Mutating a minibinder against a DUF721 protein

The target was a DUF721 domain-containing protein from Edaphobacter, possibly just one domain of it.

Target sequence: MERMRDVVRMGLREGLKSFSPLDKIVMAWLAACGPILAGRGAVVGYDEGVVSVEVSEKAWLDEMRNMSSHLEMELGRIAGIKVTKLHFIVKR

Starting binder sequence: SIEELLKELKEKVKEYKKVAKRIAKVLVKRIEKKEGPGSEEAKKKIKIVISFLKLLVEFFAGEDLEEMIKKLEKELQ

This is the structural model for those sequences.
């Protein structure tokens, strides 16, 4: 897992300079979360370090919040973009 | 049992592919809107996105397969 994230981070930095911060974070979401959590949310916005994540069901909200510090760090590492906070939105 | 492990692997891989496909669709739409559908720059960016997501799917599927093999090896002891 950690080695995979390093390979992805290098690829994103080298090949994706023309992608917006939001697009880089959207691509990094699967690698940062792993397959289980990645299916329960979607990155829908980015603004000045704050990543907006739409969570598919309220039941997953607490789990996502419990992992938020880890996800913030991993998204920032993988995407090469400043990430300071995740803002969770429950999809209706 | 072996059948249960195979079912679990198939479901994990299916879910990962669903997430990767969703991400690809979002990014393709954004790329085409910005660069123009069918443009050379859009094609270049889309190829990068597809290659990246394909590598991720292959990596996670490989990890799940290795875990299944370990479980099967324990059952044979």
């Amino acid at each position: 897992m950690e080695r995979m994230r390093d390979v992805v981070r290098m690829g994103l930095r080298e090949g994706l300079k023309s992608f917006s911060p939001l697009d880089k974070i959207v691509m990094a979401w699967l690698a940062a979360c792993g397959p289980i959590l990645a299916g329960r949310g979607a990155v829908v916005g980015y603004d000045e370090g704050v990543v907006s994540v739409e969570v598919s069901e309220k039941a997953w909200l607490d789990e996502m919040r419990n992992m938020s510090s880890h996800l913030e760090m991993e998204l920032g590492r993988i995407a090469g973009i400043k990430v300071t906070k995740l803002h969770f939105i429950v999809k209706r | 049992s072996i059948e249960e492990l195979l079912k679990e692997l198939k479901e994990k891989v299916k879910e990962y592919k669903k997430v990767a496909k969703r991400i690809a669709k979002v990014l393709v739409k954004r790329i085409e809107k910005k660069e123009g559908p069918g443009s050379e720059e859009a094609k270049k960016k889309i190829k990068i996105v597809i290659s990246f997501l394909k590598l991720l799917v292959e990596f996670f599927a490989g990890e799940d397969l290795e875990e299944m093999i370990k479980k099967l090896e324990k059952e044979l002891q």

All the structures and binding effects described here were inferred by computation, and none was observed in an experiment.

We began in the binder's second helix, by changing Phe52 to Leu. The phenylalanine had rested against the target's Leu12 and Met27. This mutation was predicted to strengthen binding. Leucine kept both partners and added Gly15 and Leu16, while the binder's Ile48 and Leu53 also came into contact with the target. A smaller, branched side chain probably fitted this nonpolar patch better than a flat ring did. The variant became the current lead.

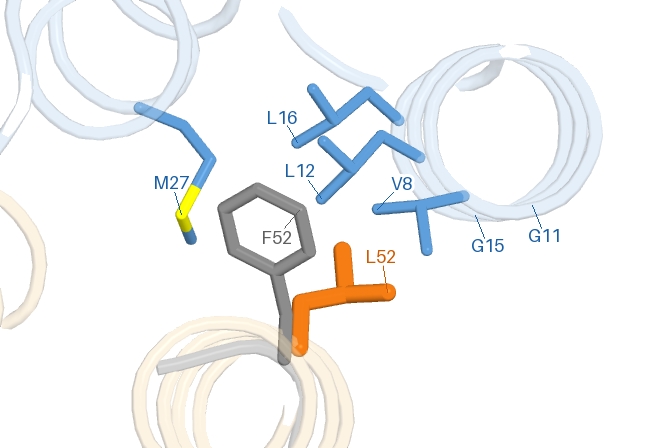
Phe52 to Leu, with the old side chain in gray, the new one in orange and target residues, including Leu12, Gly15, Leu16 and Met27, in blue. Here and below, any dashes link polar atoms that lie close in one sampled model; the text counts only contacts that most of the models share.

Round two changed Lys45 to Arg, also in the second helix, where the lysine lay against Phe19 in a target loop. Predicted affinity was essentially unchanged. Arginine kept that contact and added a hydrogen bond to the backbone of the target's Ser18, but either long, positive side chain seemed to serve. We kept the lysine.

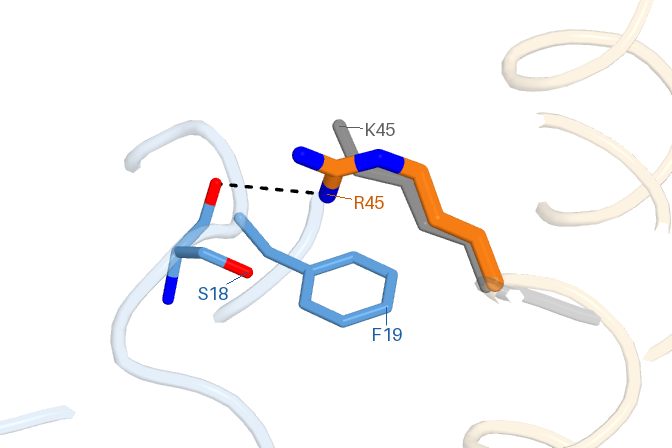
Lys45 to Arg, beside the target's Ser18 and Phe19.

Round three moved to the first helix with Arg22 to Met. The arginine had formed a hydrogen bond to the backbone of the target's Gly39. The modelled interface deteriorated. Methionine, which cannot donate such a bond, made no lasting contact, and the binder's Leu56 and Phe60 lost some of their packing. The arginine may have helped hold the helix in place, and it stayed.

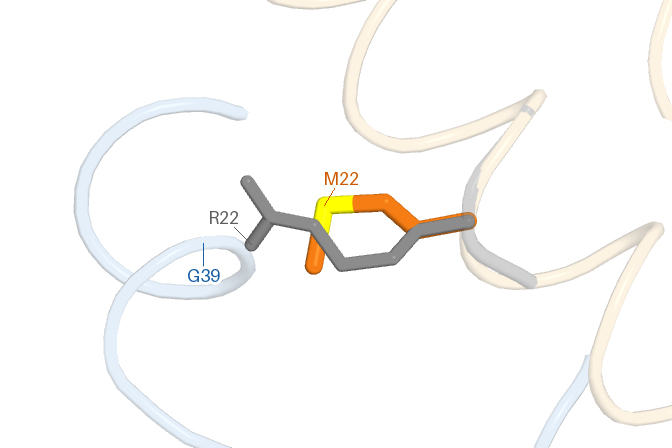
Arg22 to Met, near the target's Gly39.

In round four we tried Val19 to Leu, in the same helix. Valine touched the target's Leu30 and Ala38. The calculation favored the change. Leucine held on to both and reached Pro35 and Gly39 as well, so its extra length apparently covered surface that valine had left open. This design, with leucines at 19 and 52, was now the current lead.

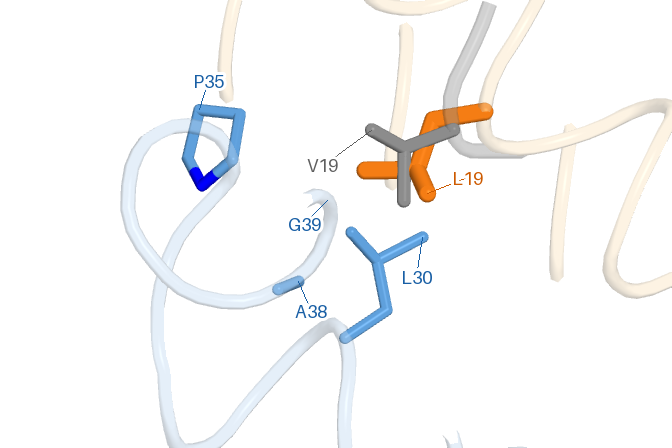
Val19 to Leu, among the target's Leu30, Pro35, Ala38 and Gly39.

Round five was Leu27 to Met, at a first-helix position that met the target's Asp23, Val26 and Met27. Predicted binding stayed about level. Methionine retained all three and added the target's Phe19, while the binder's Leu19 let go of Gly39. The site seemed to accept either nonpolar side chain, and leucine remained.

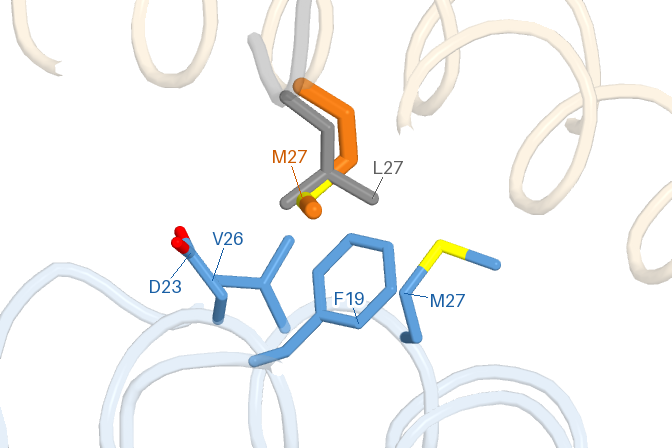
Leu27 to Met, with the target's Phe19, Asp23, Val26 and Met27.

For round six the mutation was Lys12 to Arg, in the first helix, where the lysine had no persistent contact with the target. The calculation was indifferent. Arginine found no partner either and carried the same charge, so presumably little changed at the interface. We did not keep it.

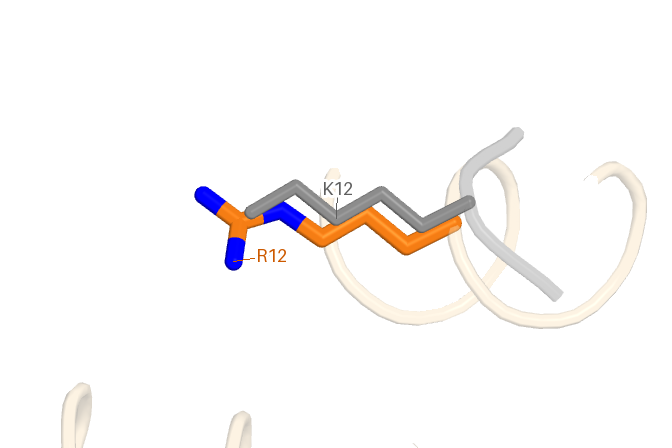
Lys12 to Arg, with no target residue close enough to be drawn.

Round seven returned to the second helix with Leu56 to Val. This leucine sat against the target's Leu12, Leu30 and Ala31. Predicted affinity decreased sharply. Valine touched the same residues, so its partners alone did not explain the loss. Elsewhere, though, the binder's Leu19 lost Pro35 and Gly39, and its Lys12 came near the like-charged Arg40 of the target. Perhaps the shorter side chain filled the site poorly and the binder shifted to compensate.

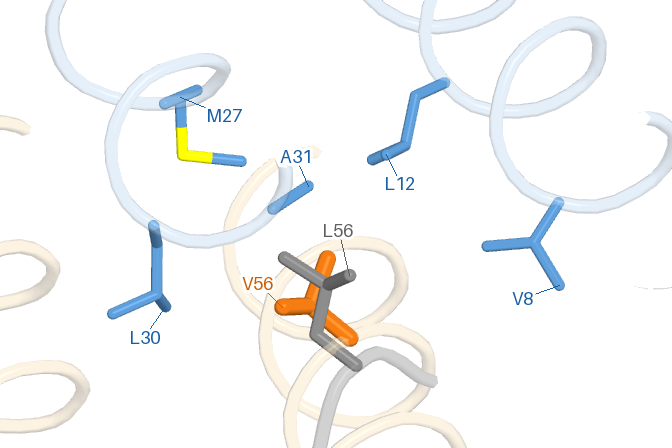
Leu56 to Val, with the target's Val8, Leu12, Met27, Leu30 and Ala31.

With that leucine back against Leu12, Leu30 and Ala31, round eight tested Leu56 to Lys. The mutation was strongly disfavored by the calculation. No reliable bound arrangement emerged, so there were no new contacts to interpret. A likely cause was the cost of burying a charge among nonpolar residues.

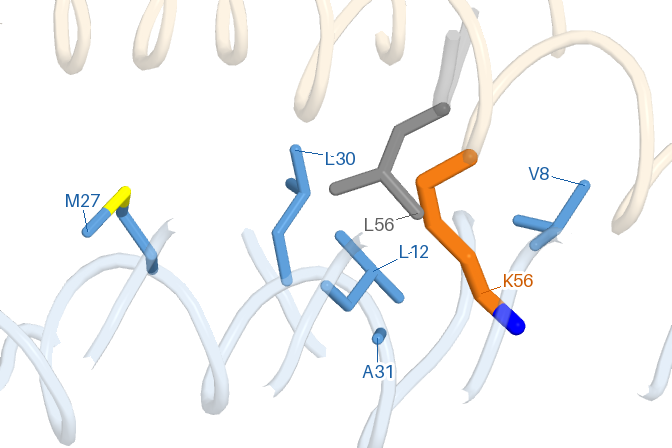
Leu56 to Lys, with the target's Leu12, Leu30, Ala31 and nearby residues.

Round nine changed Tyr16 to Ala in the first helix. The tyrosine leaned on the target's Pro35. This was predicted to weaken binding greatly. Alanine still touched the proline, so no lost partner accounted for the result. A methyl group covers far less surface than an aromatic ring, however, and that bulk may have mattered.

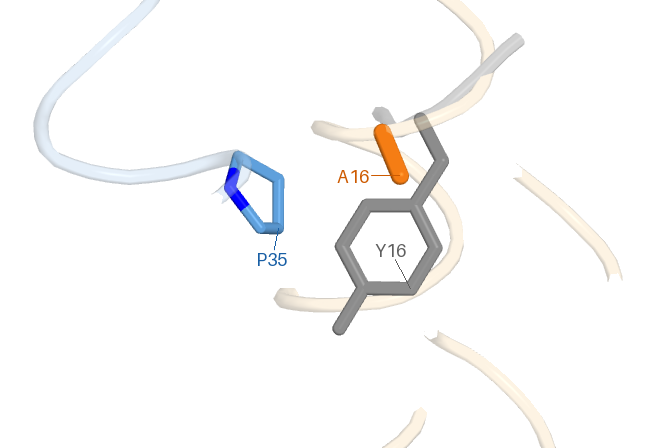
Tyr16 to Ala, next to the target's Pro35.

In round ten we changed Phe60 to Asp. Its ring projected from the second helix onto the target's Leu30, Gly34 and Pro35. The modelled interface deteriorated severely, and the binder could no longer be placed with confidence. Aspartate is short, charged and costly to strip of water, which probably made it a poor match for that surface.

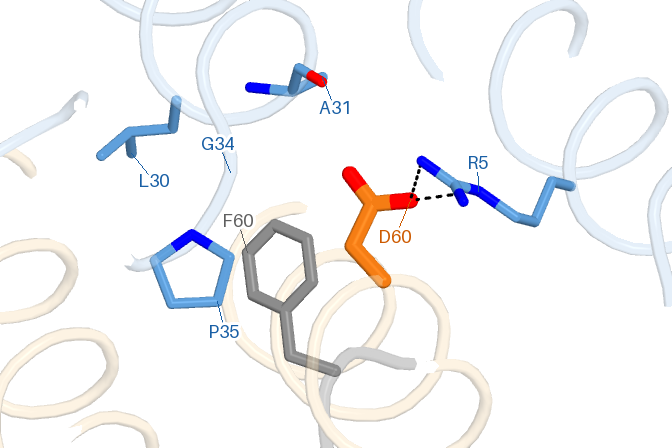
Phe60 to Asp, with the target's Arg5, Leu30, Ala31, Gly34 and Pro35.

Round eleven revisited the lysine lying against the target's Phe19, this time with Lys45 to Glu. Predicted affinity fell steeply. The calculation gave no dependable arrangement of the complex. Since arginine had been tolerated, the charge reversal was the natural suspect, and glutamate may have been repelled by the target's nearby Asp23.

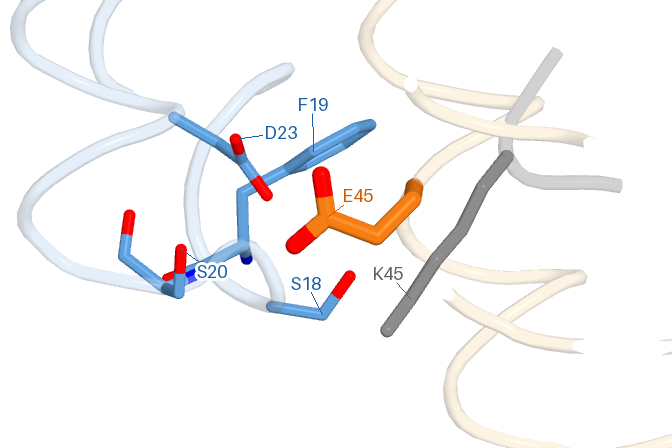
Lys45 to Glu, with the variant laid onto the earlier design's pose near the target's Ser18, Phe19, Ser20 and Asp23.

Round twelve was Tyr16 to Phe, which removed only the hydroxyl from the ring resting on the target's Pro35. The calculation disfavored it. Phenylalanine kept Pro35 and gained the target's Leu30, but the binder's Leu19 lost Pro35, and its Arg22 lost the backbone hydrogen bonds it made in the current lead, to Ala38 and Gly41. The loss was milder than with alanine, suggesting that both ring and hydroxyl contributed, although no bond from the hydroxyl to the target was evident.

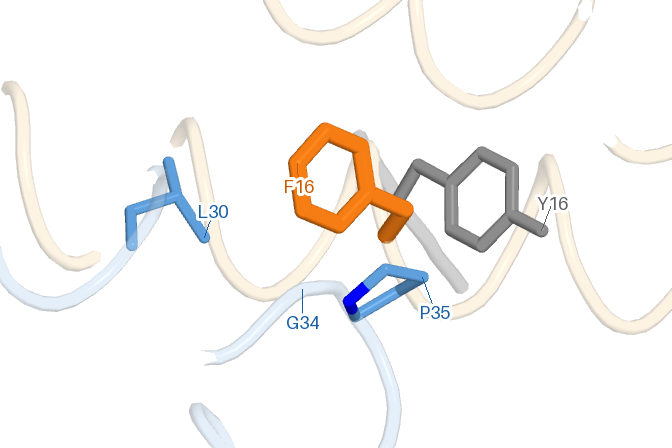
Tyr16 to Phe, with the target's Leu30, Gly34 and Pro35.

In round thirteen we tried Leu52 to Arg, where the leucine nestled among the target's Leu12, Gly15, Leu16 and Met27. Binding was predicted to become much weaker. Arginine formed a hydrogen bond to the backbone of the target's Gly11 and still touched Leu12 and Met27, but gave up Gly15 and Leu16. The new bond probably could not repay the lost packing and the charge brought into a greasy site.

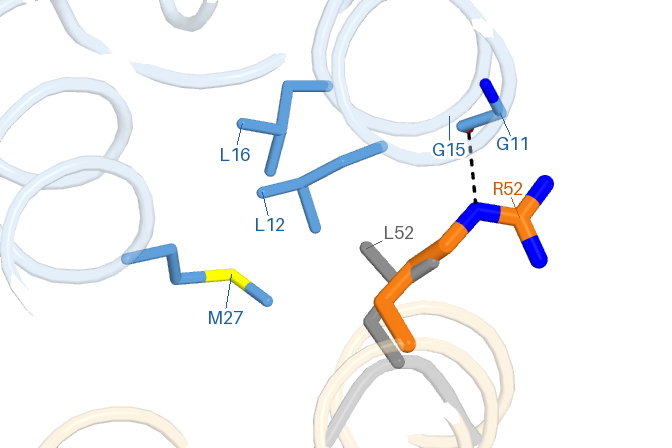
Leu52 to Arg, with the target's Gly11, Leu12, Gly15, Leu16 and Met27.

Round fourteen tested Leu56 to Glu, again replacing the side chain that met the target's Leu12, Leu30 and Ala31. There was a large decrease in predicted affinity. Glutamate touched Leu12 and Ala31, with a hydrogen bond to the latter's backbone, but lost Leu30, and the first helix's contacts shifted as they had with valine. Taken together, the substitutions here suggested a need for both leucine's reach and its nonpolar character.

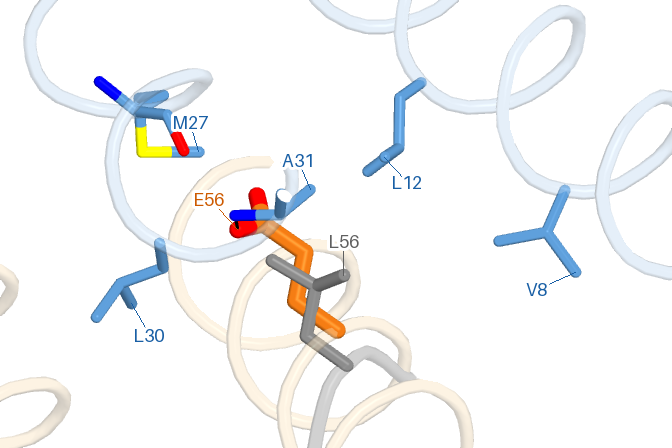
Leu56 to Glu, with the target's Leu12, Leu30, Ala31 and their neighbors.

Round fifteen changed Leu19 to Asn, at the position covering the target's Leu30, Pro35, Ala38 and Gly39. The modelled interface deteriorated. Asparagine made a hydrogen bond to the Pro35 backbone and kept Ala38, but no longer reached Leu30 or Gly39. As in the comparison with valine, broad nonpolar coverage seemed to be what counted.

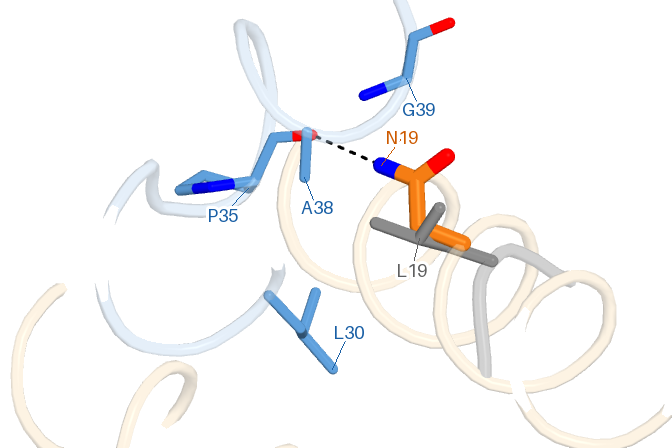
Leu19 to Asn, with the target's Leu30, Pro35, Ala38 and Gly39.

For round sixteen we changed Val28 to Thr, a first-helix position with no sustained target contact. Predicted affinity hardly moved. The similarly shaped threonine also stayed clear of the target, which probably explained the tolerance. The binder's Arg22 lost its bonds to Ala38 and Gly41 here too, while Lys45 gained one to Ser18, so losing those bonds did not always bring a net penalty. Valine was retained.

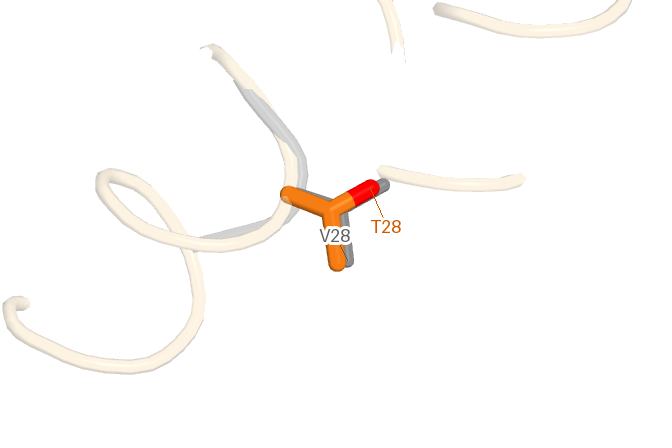
Val28 to Thr, with no target residue near enough to appear.

Round seventeen was Ile23 to His, in the first helix, where isoleucine touched the target's Leu30. This was predicted to weaken binding. Histidine kept that contact, but the binder's Leu19 lost Gly39 and Arg22 lost its backbone bonds. The flat, more polar ring may have fitted less well and unsettled its neighbors.

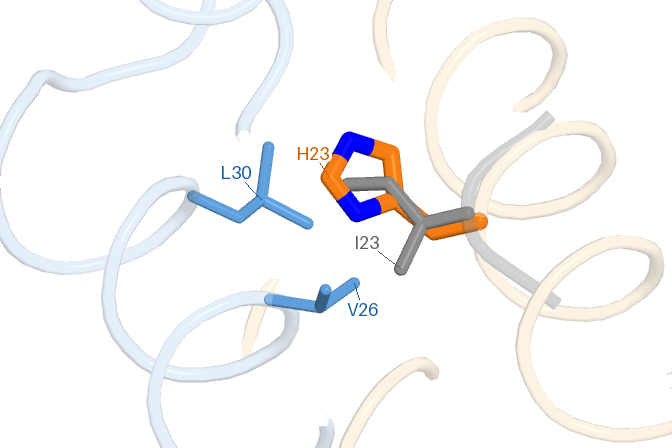
Ile23 to His, with the target's Val26 and Leu30.

The best design overall was therefore the one from round four, carrying Phe52 to Leu and Val19 to Leu. It was predicted to bind far better than the starting design, and its interface was modelled with confidence.

Final binder sequence: SIEELLKELKEKVKEYKKLAKRIAKVLVKRIEKKEGPGSEEAKKKIKIVISLLKLLVEFFAGEDLEEMIKKLEKELQ

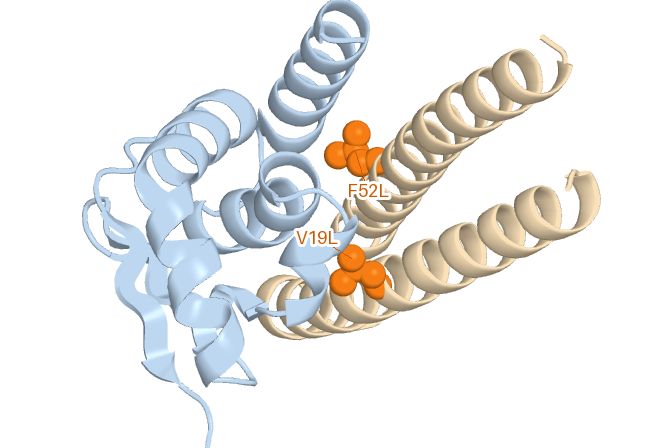
The whole final complex, with the target in pale blue, the binder in pale orange and the side chains that differ from the start as orange spheres.

So what did this target want from a binder? The predictions favored well-fitted nonpolar side chains at the center. On the binder's second helix, that meant Leu52 against the target's Leu12, Gly15, Leu16 and Met27, Leu56 against Leu12, Leu30 and Ala31, and Phe60 over Leu30, Gly34 and Pro35. On the first helix, it meant Tyr16 on the target's Pro35, Leu19 spanning Leu30 to Gly39, Ile23 on Leu30, and leucine or methionine at 27.

Around that center, the calculation favored Arg22 within reach of the target's backbone and a long, positive side chain at 45. The binder's Arg30 and Glu63 formed modelled salt bridges with the target's Asp23 and Arg5, though neither was tested. Positions 12 and 28, off the interface, tolerated conservative swaps without gain.

The predictions argued against charges at binder positions 52, 56 and 60, glutamate at 45, smaller side chains at 16 and 56, and polar replacements at 19 and 23. Wherever a mutation traded nonpolar packing for a hydrogen bond to the target's backbone, the calculation preferred the packing.